Client: I have a nanobody design against succinate dehydrogenase assembly factor 2 from an unclassified Acuticoccus.

Target sequence: MSGTTRSSANLAPRRKRLIFQAWHRGTREMDLLMGMFTDEHIDTFTDAELTEFETLLNVPDTVLYRWITEQDEVPDNHRCAILDKIISFHKSRVP

Starting nanobody: EVQLVESGGGVVQPGGSLRLSCAASGSISSIDIMAWYRQAPGKQRELVALIFTGGFTYSADSVKGRFTISRVNAKDTVYLQMNSLRPEDTALYYCYMIEFLDGTADRYWGQGTLVTVSS

Predicted complex (target, then binder):
Amino acid sequence: MSGTTRSSANLAPRRKRLIFQAWHRGTREMDLLMGMFTDEHIDTFTDAELTEFETLLNVPDTVLYRWITEQDEVPDNHRCAILDKIISFHKSRVP
Amino acid sequence: EVQLVESGGGVVQPGGSLRLSCAASGSISSIDIMAWYRQAPGKQRELVALIFTGGFTYSADSVKGRFTISRVNAKDTVYLQMNSLRPEDTALYYCYMIEFLDGTADRYWGQGTLVTVSS
């Protein structure tokens, strides 16, 4: 019976890469939204949620922003719980 | 053509307050991101604060707790309430807005409004 941390070690590099991707999107404003969301939530994602998030991070900012603000309909292959969390995050941060 | 009209700059003593405003006019469907940048003499332009359509905000550490950004979406207007002003806040303050439309990001800059904090 094993309580090994080996699978956790494999997940740490993936999570680090996704944090980097979220902070380096190419516009300062989207870097802040996506980066701060990722910093707050990445430790809680399951492997399936990491895959969903990875897919969303590959979406161009001009498209992703319109999904986050609910201005455009989200295609079925991008509808996911992680996107709903980002939508909520974007609404919950008030000065 | 879109134009950003800034107002509210001026000269104040340390510890004073100013309120900057900026309204977008022209052919706009809706502004997604609104922000204030500033540039002090001899320094690079820096982000001061930003606000997204749904209420997400960010403020630079140097102004956090002293400056508050807000917006009125129906007027395409952004505000910066600047309290407890310091000499290091002296800069040209630029309004900045982004509209995401049809797969593009259209970016708009104001001409800047000068804030001088002097003792």

How does it sit?

Consultant: The structures are models, so every effect on binding is predicted rather than measured. Numbering runs sequentially along each chain, without an antibody scheme.

In CDR2, L50, F52, F56 and Y58 cover a largely helical target surface that includes L32, L33, M36 and H90. Binder D32, I33, F52, T53 and F100 gather around target Y65, while framework Y37 hydrogen-bonds to target E29.

Client: What do F100→W and A105→V do together in CDR3?

Consultant: Computed binding drops sharply. F100 rests against target T62 and Y65, and A105 only grazes T62. The mutant has no reliable placement. Extra bulk may crowd this spot, but neither mutation can be blamed individually.

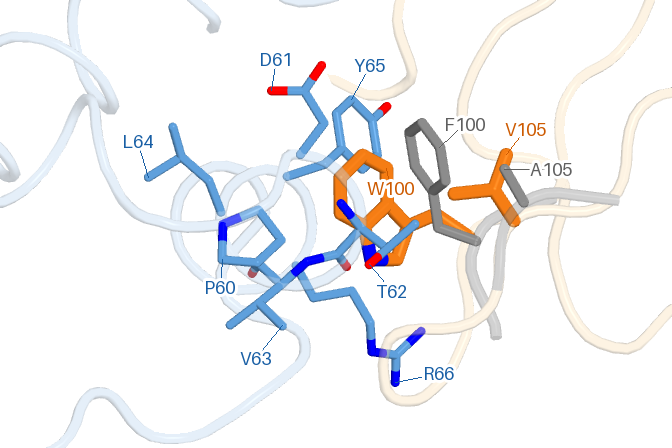
F100→W and A105→V overlaid on the parent pose near target T62 and Y65, with old side chains gray, new ones orange and target residues blue. Each close-up shows one of several predicted models, with close polar atoms joined by dashes; the text counts only contacts that most of the models share.

Client: And I98→R, also in CDR3?

Consultant: It is strongly disfavored by the calculation. I98 lies against target E29, so arginine might seem a natural partner, yet no dependable complex emerges. Perhaps the space cannot accommodate such a long, charged side chain.

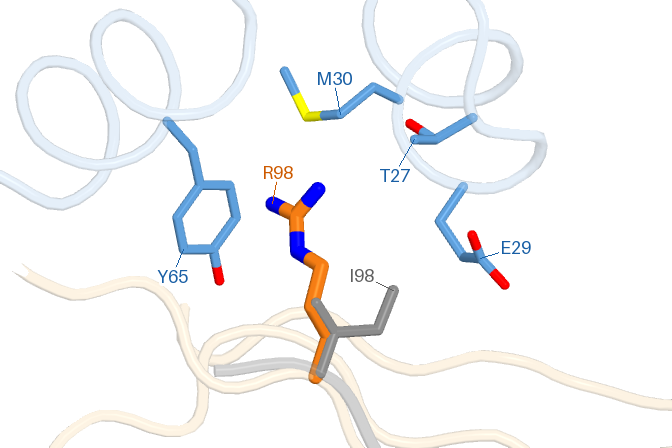
I98→R overlaid on the parent pose near target T27, E29 and M30.

Client: What about Y58→R in CDR2?

Consultant: That mutant is predicted to bind far worse. The tyrosine ring covers target L32, and arginine is probably a poor substitute against a nonpolar leucine, though its own contacts are uncertain.

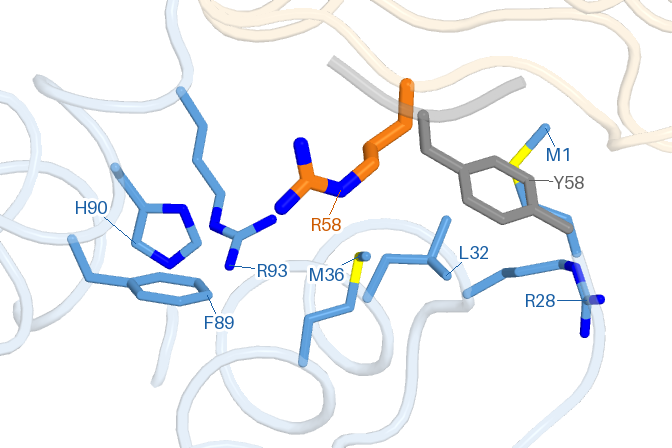
Y58→R with target R28, L32 and M36.

Client: How do G54→D and G55→A fare in the same loop?

Consultant: Computed binding goes down. The G54 backbone hydrogen-bonds to target H90, while G55 skims the target's C-terminal stretch. The mutant's position is unclear. The loop may need glycine's flexibility, but the pair doesn't reveal at which site.

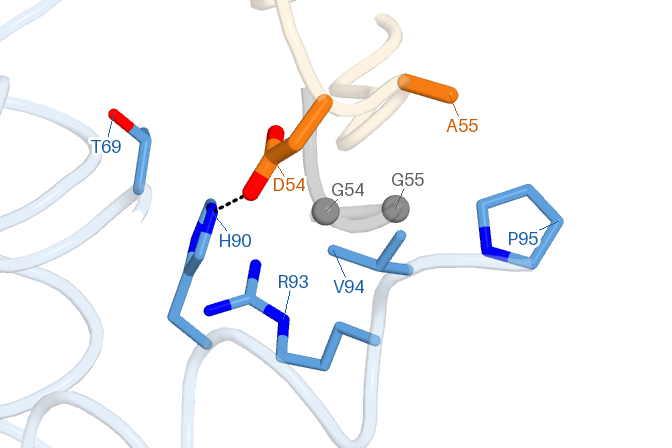
G54→D and G55→A with target H90, R93, V94 and P95.

Client: What happens with I33→N in CDR1?

Consultant: It is predicted to bind worse. I33 supplies a hydrocarbon surface against target E29 and Y65. The mutant cannot be placed with confidence, but a polar amide plausibly replaces that surface poorly.

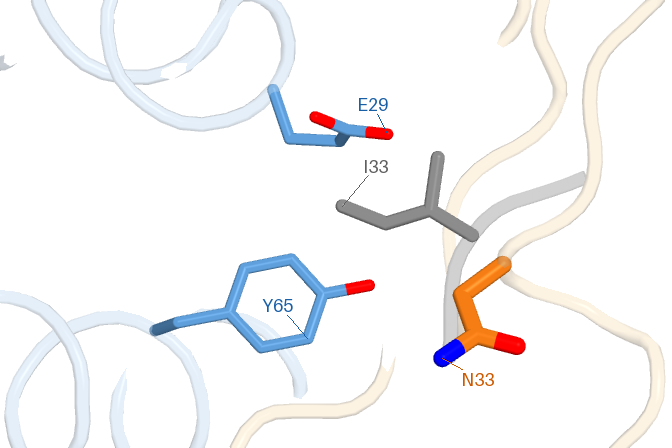
I33→N with target E29 and Y65.

Client: And G55→E combined with F100→Q?

Consultant: The calculation disfavors the pair, so the starting design remains the parent sequence. One mutation adds charge where glycine brushes target H90 and R93, and the other removes the ring against target T62 and Y65. Either could hurt, and there is no trustworthy pose to consult.

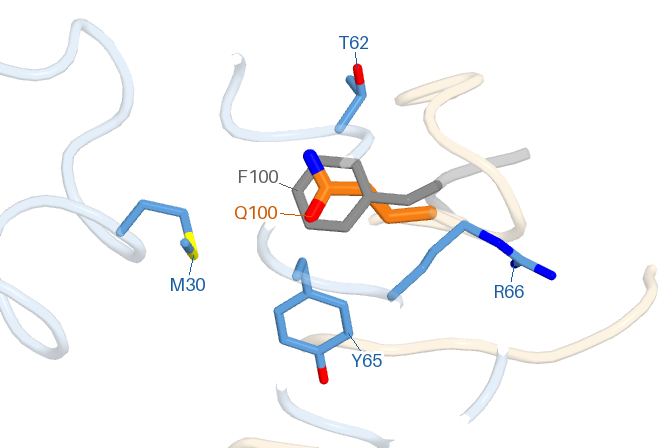
F100→Q overlaid on the parent pose near target T62, Y65 and R66.

Client: What does R107→K do in CDR3?

Consultant: Computed binding goes up, and K107 joins the parent sequence. Arginine hardly reaches target T27, whereas lysine hydrogen-bonds to the backbone of target G26. Binder Y58, Y96 and I98 gain packing against target M36, E29 and T27 respectively, although D32 loses its hydrogen bond to target Q71. The shorter side chain may fit this edge better while keeping the charge.

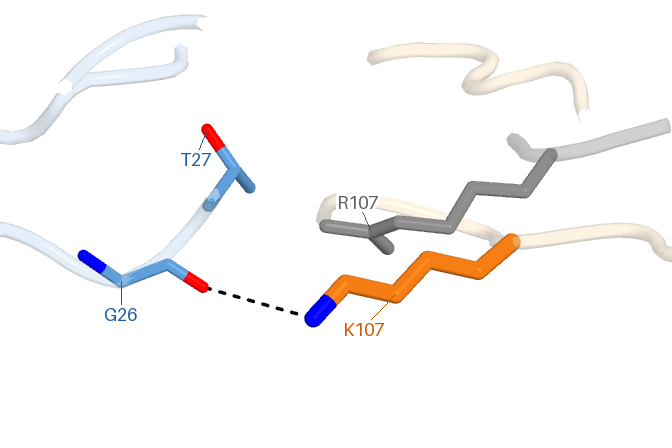
R107→K with target G26 and T27.

Client: How about F52→D in CDR2?

Consultant: Predicted binding falls steeply. F52 spans target E29, M30, L33, Y65 and H90. Aspartate yields no convincing complex, probably because it removes a broad nonpolar surface and brings negative charge near E29.

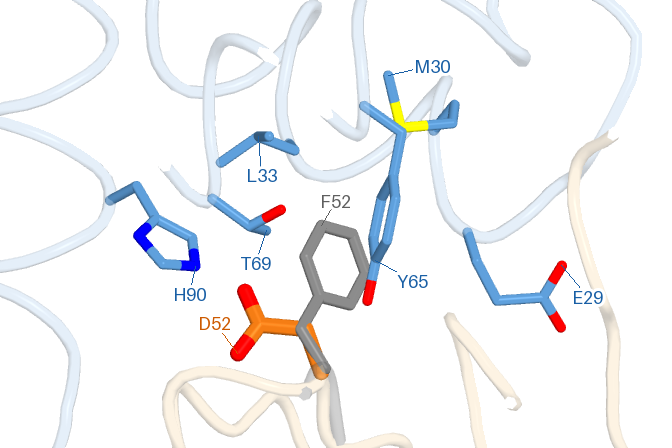
F52→D overlaid on the parent pose near target E29, M30, L33 and Y65.

Client: And F56→S, further along that loop?

Consultant: This mutant is predicted to bind better and becomes the parent sequence. F56 leans on target L33, H90 and R93, while serine keeps the H90 contact and adds a hydrogen bond to it. Binder D32 gains a salt bridge to target R66 and recovers its bond to Q71, and binder T53 meets target T69. F52 and Y58 lose some packing, so a small polar residue seems to allow a worthwhile resettling.

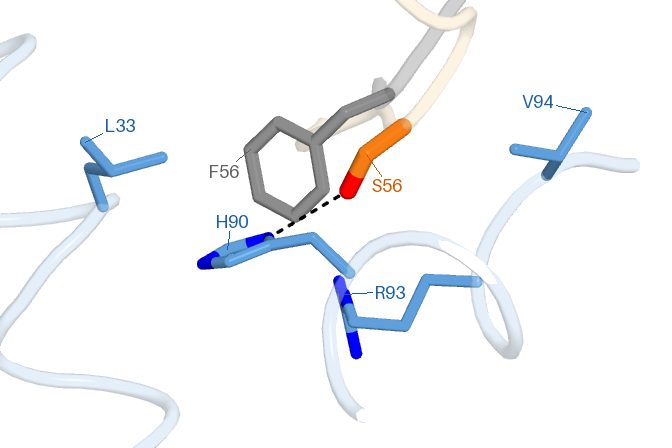
F56→S with target L33, H90 and R93.

Client: From there, what does S56→K give?

Consultant: Computed binding goes down. Lysine lies against target F89 and H90 but lacks serine's hydrogen bond, and binder T57 loses its backbone bond to target R93. A positive charge near that arginine may also be unwelcome.

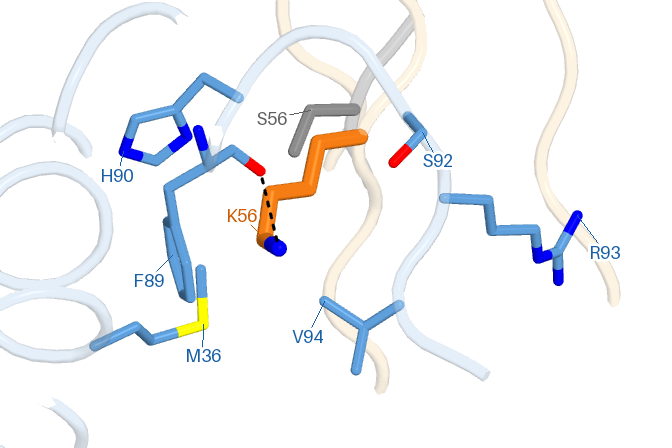
S56→K with target F89, H90 and R93.

Client: What about G103→H in CDR3?

Consultant: Predicted binding is essentially unchanged, so glycine stays. Its backbone hydrogen bond to target T62 gives way to a glancing histidine contact, but binder D102 picks up a backbone bond to T62. Y58 regains target M36 while D32 loses its salt bridge, and these trades may cancel.

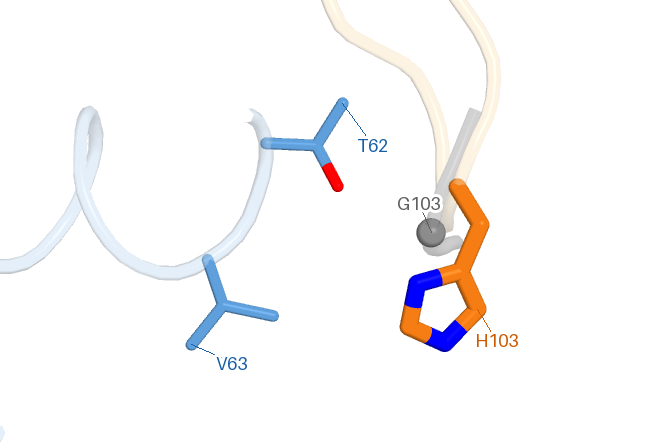
G103→H with target T62 and V63.

Client: How do L50→N and S56→T behave together in CDR2?

Consultant: They are heavily disfavored by the calculation. L50 sits against target E29 and L32, and S56 bonds to target H90. Lost nonpolar packing or threonine's added methyl could be responsible, but the mutant's geometry is unresolved and the effects cannot be separated.

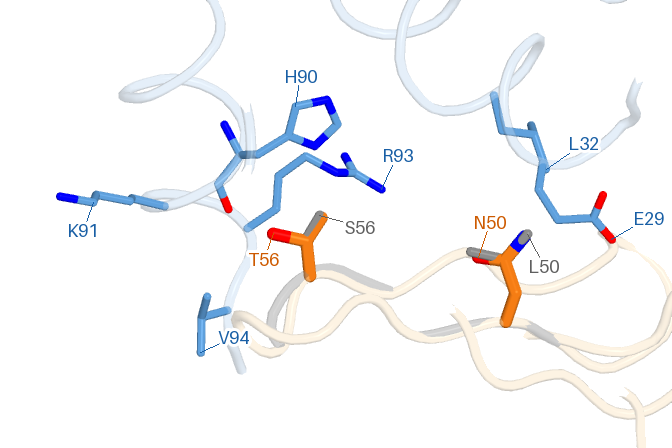
L50→N and S56→T overlaid on the parent pose near target E29, L32 and H90.

Client: And F100→Y alone?

Consultant: It is predicted to bind much worse. Tyrosine adds only a hydroxyl to the ring lying against target T62 and Y65, yet no reliable pose remains. That group may lack room or a hydrogen-bond partner.

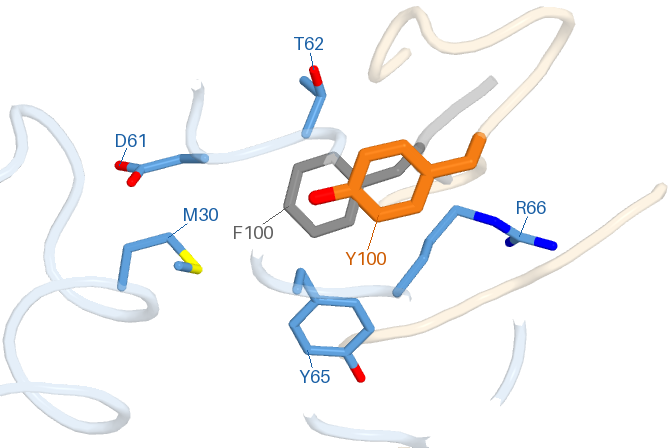
F100→Y overlaid on the parent pose near target T62, Y65 and R66.

Client: What does I33→N do in the current parent sequence?

Consultant: Computed binding goes down again, this time sharply, with no clear placement. Seeing a loss in both backgrounds supports the idea that the contact with target E29 and Y65 needs a nonpolar side chain.

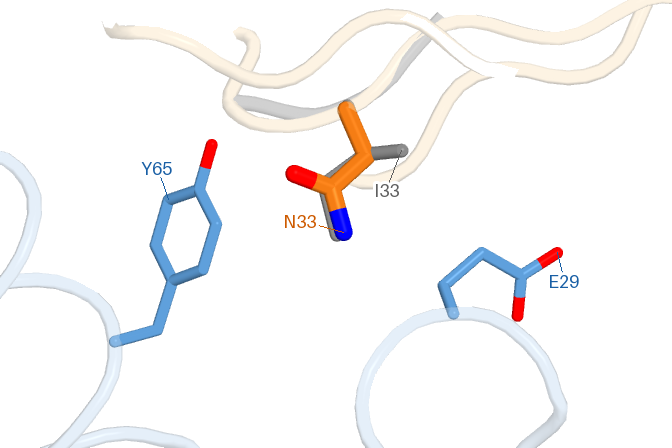
I33→N overlaid on the parent pose near target E29 and Y65.

Client: How about L50→H?

Consultant: The calculation strongly disfavors it. Histidine's contacts are uncertain, but its rigid, polar ring probably cannot reproduce leucine's fit against target E29 and L32. Here the loss belongs to position 50 alone.

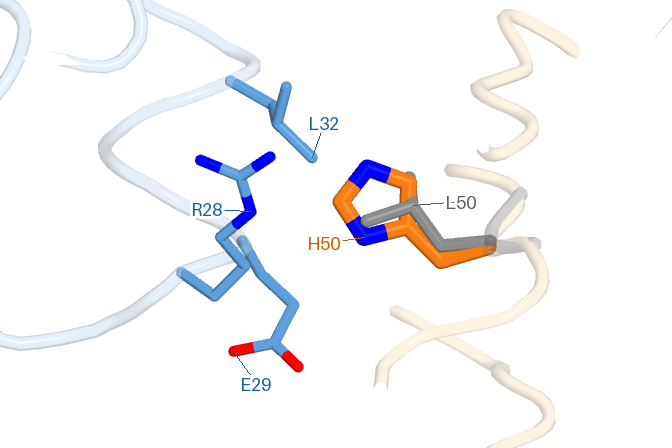
L50→H overlaid on the parent pose near target R28, E29 and L32.

Client: And S56→I?

Consultant: That mutant is predicted to bind far worse. Isoleucine touches target H90 and V94, but its side chain cannot hydrogen-bond. The binder also loses the bonds from D32 to target Q71 and from T57 to target R93, plus T53's contact with target T69. Added packing by F52 and I98 apparently cannot compensate.

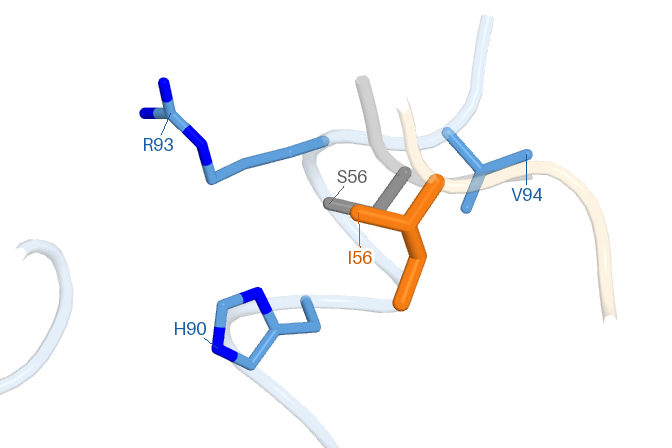
S56→I with target H90, R93 and V94.

Client: What comes of I33→V?

Consultant: It is favored by the calculation and enters the parent sequence. Valine keeps the contacts with target E29 and Y65 using one carbon fewer. Framework L47 now meets target R28, and F52 gains target E29 and L32. In exchange, Y37 loses its hydrogen bond to E29, Y96 its packing there, and L50 its contact with L32. A smaller, still nonpolar residue may let the surfaces settle more comfortably.

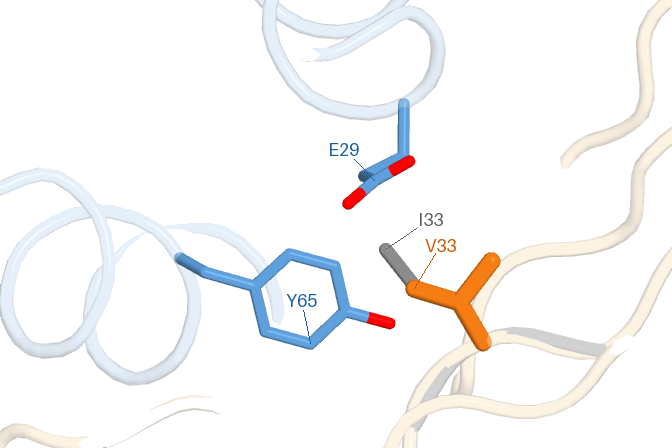
I33→V with target E29 and Y65.

Client: What about S56→D together with I98→V?

Consultant: Computed binding goes up, and both are kept. Aspartate preserves the hydrogen bond to target H90 and adds packing and a salt bridge with target R93. V98 has much less contact with target E29 than isoleucine, and F52 loses its contact there, but binder Y96 now rests against E29 and hydrogen-bonds to it. The salt bridge is an appealing explanation, though neither mutation is assessed alone.

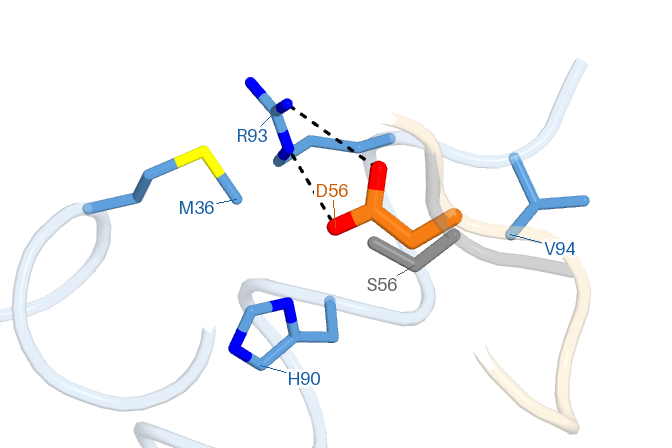
S56→D with target H90 and R93.

Client: Which design comes out best overall?

Consultant: The one carrying I33→V, F56→D, I98→V and R107→K. It is predicted to bind far better than the start, with a confidently modeled interface.

Final nanobody: EVQLVESGGGVVQPGGSLRLSCAASGSISSIDVMAWYRQAPGKQRELVALIFTGGDTYSADSVKGRFTISRVNAKDTVYLQMNSLRPEDTALYYCYMVEFLDGTADKYWGQGTLVTVSS

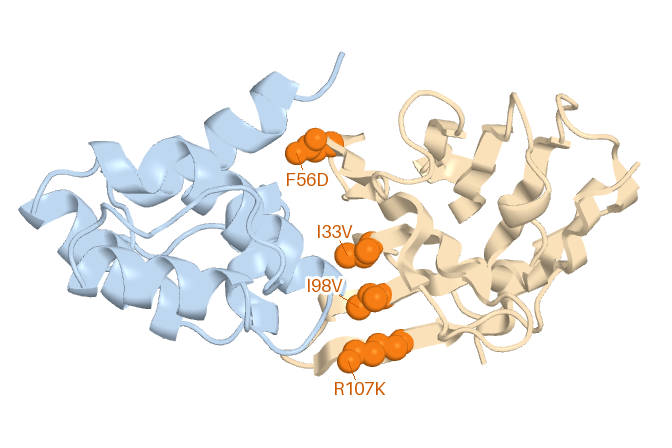
The whole final complex, with the target pale blue, the binder pale orange and side chains that differ from the start as orange spheres.

Client: So what does this target want from a binder?

Consultant: The predictions favor a nonpolar center over target L32, L33, Y65 and the side of E29. On the binder, that means valine at 33, leucine at 50, phenylalanine at 52 and 100, and tyrosine at 58. Around it they favor well-placed polar groups: D32 and T53 bonding to target Y65, Y96 to target E29, and lysine at 107 near target G26. Position 56 does best with a short polar side chain facing target H90, either serine or, alongside V98, an aspartate that also pairs with target R93.

They disfavor polar or charged replacements in the center, even an extra hydroxyl at 100, as well as arginine at 98, lysine or bulky hydrophobic residues at 56, and the paired replacement of glycines 54 and 55.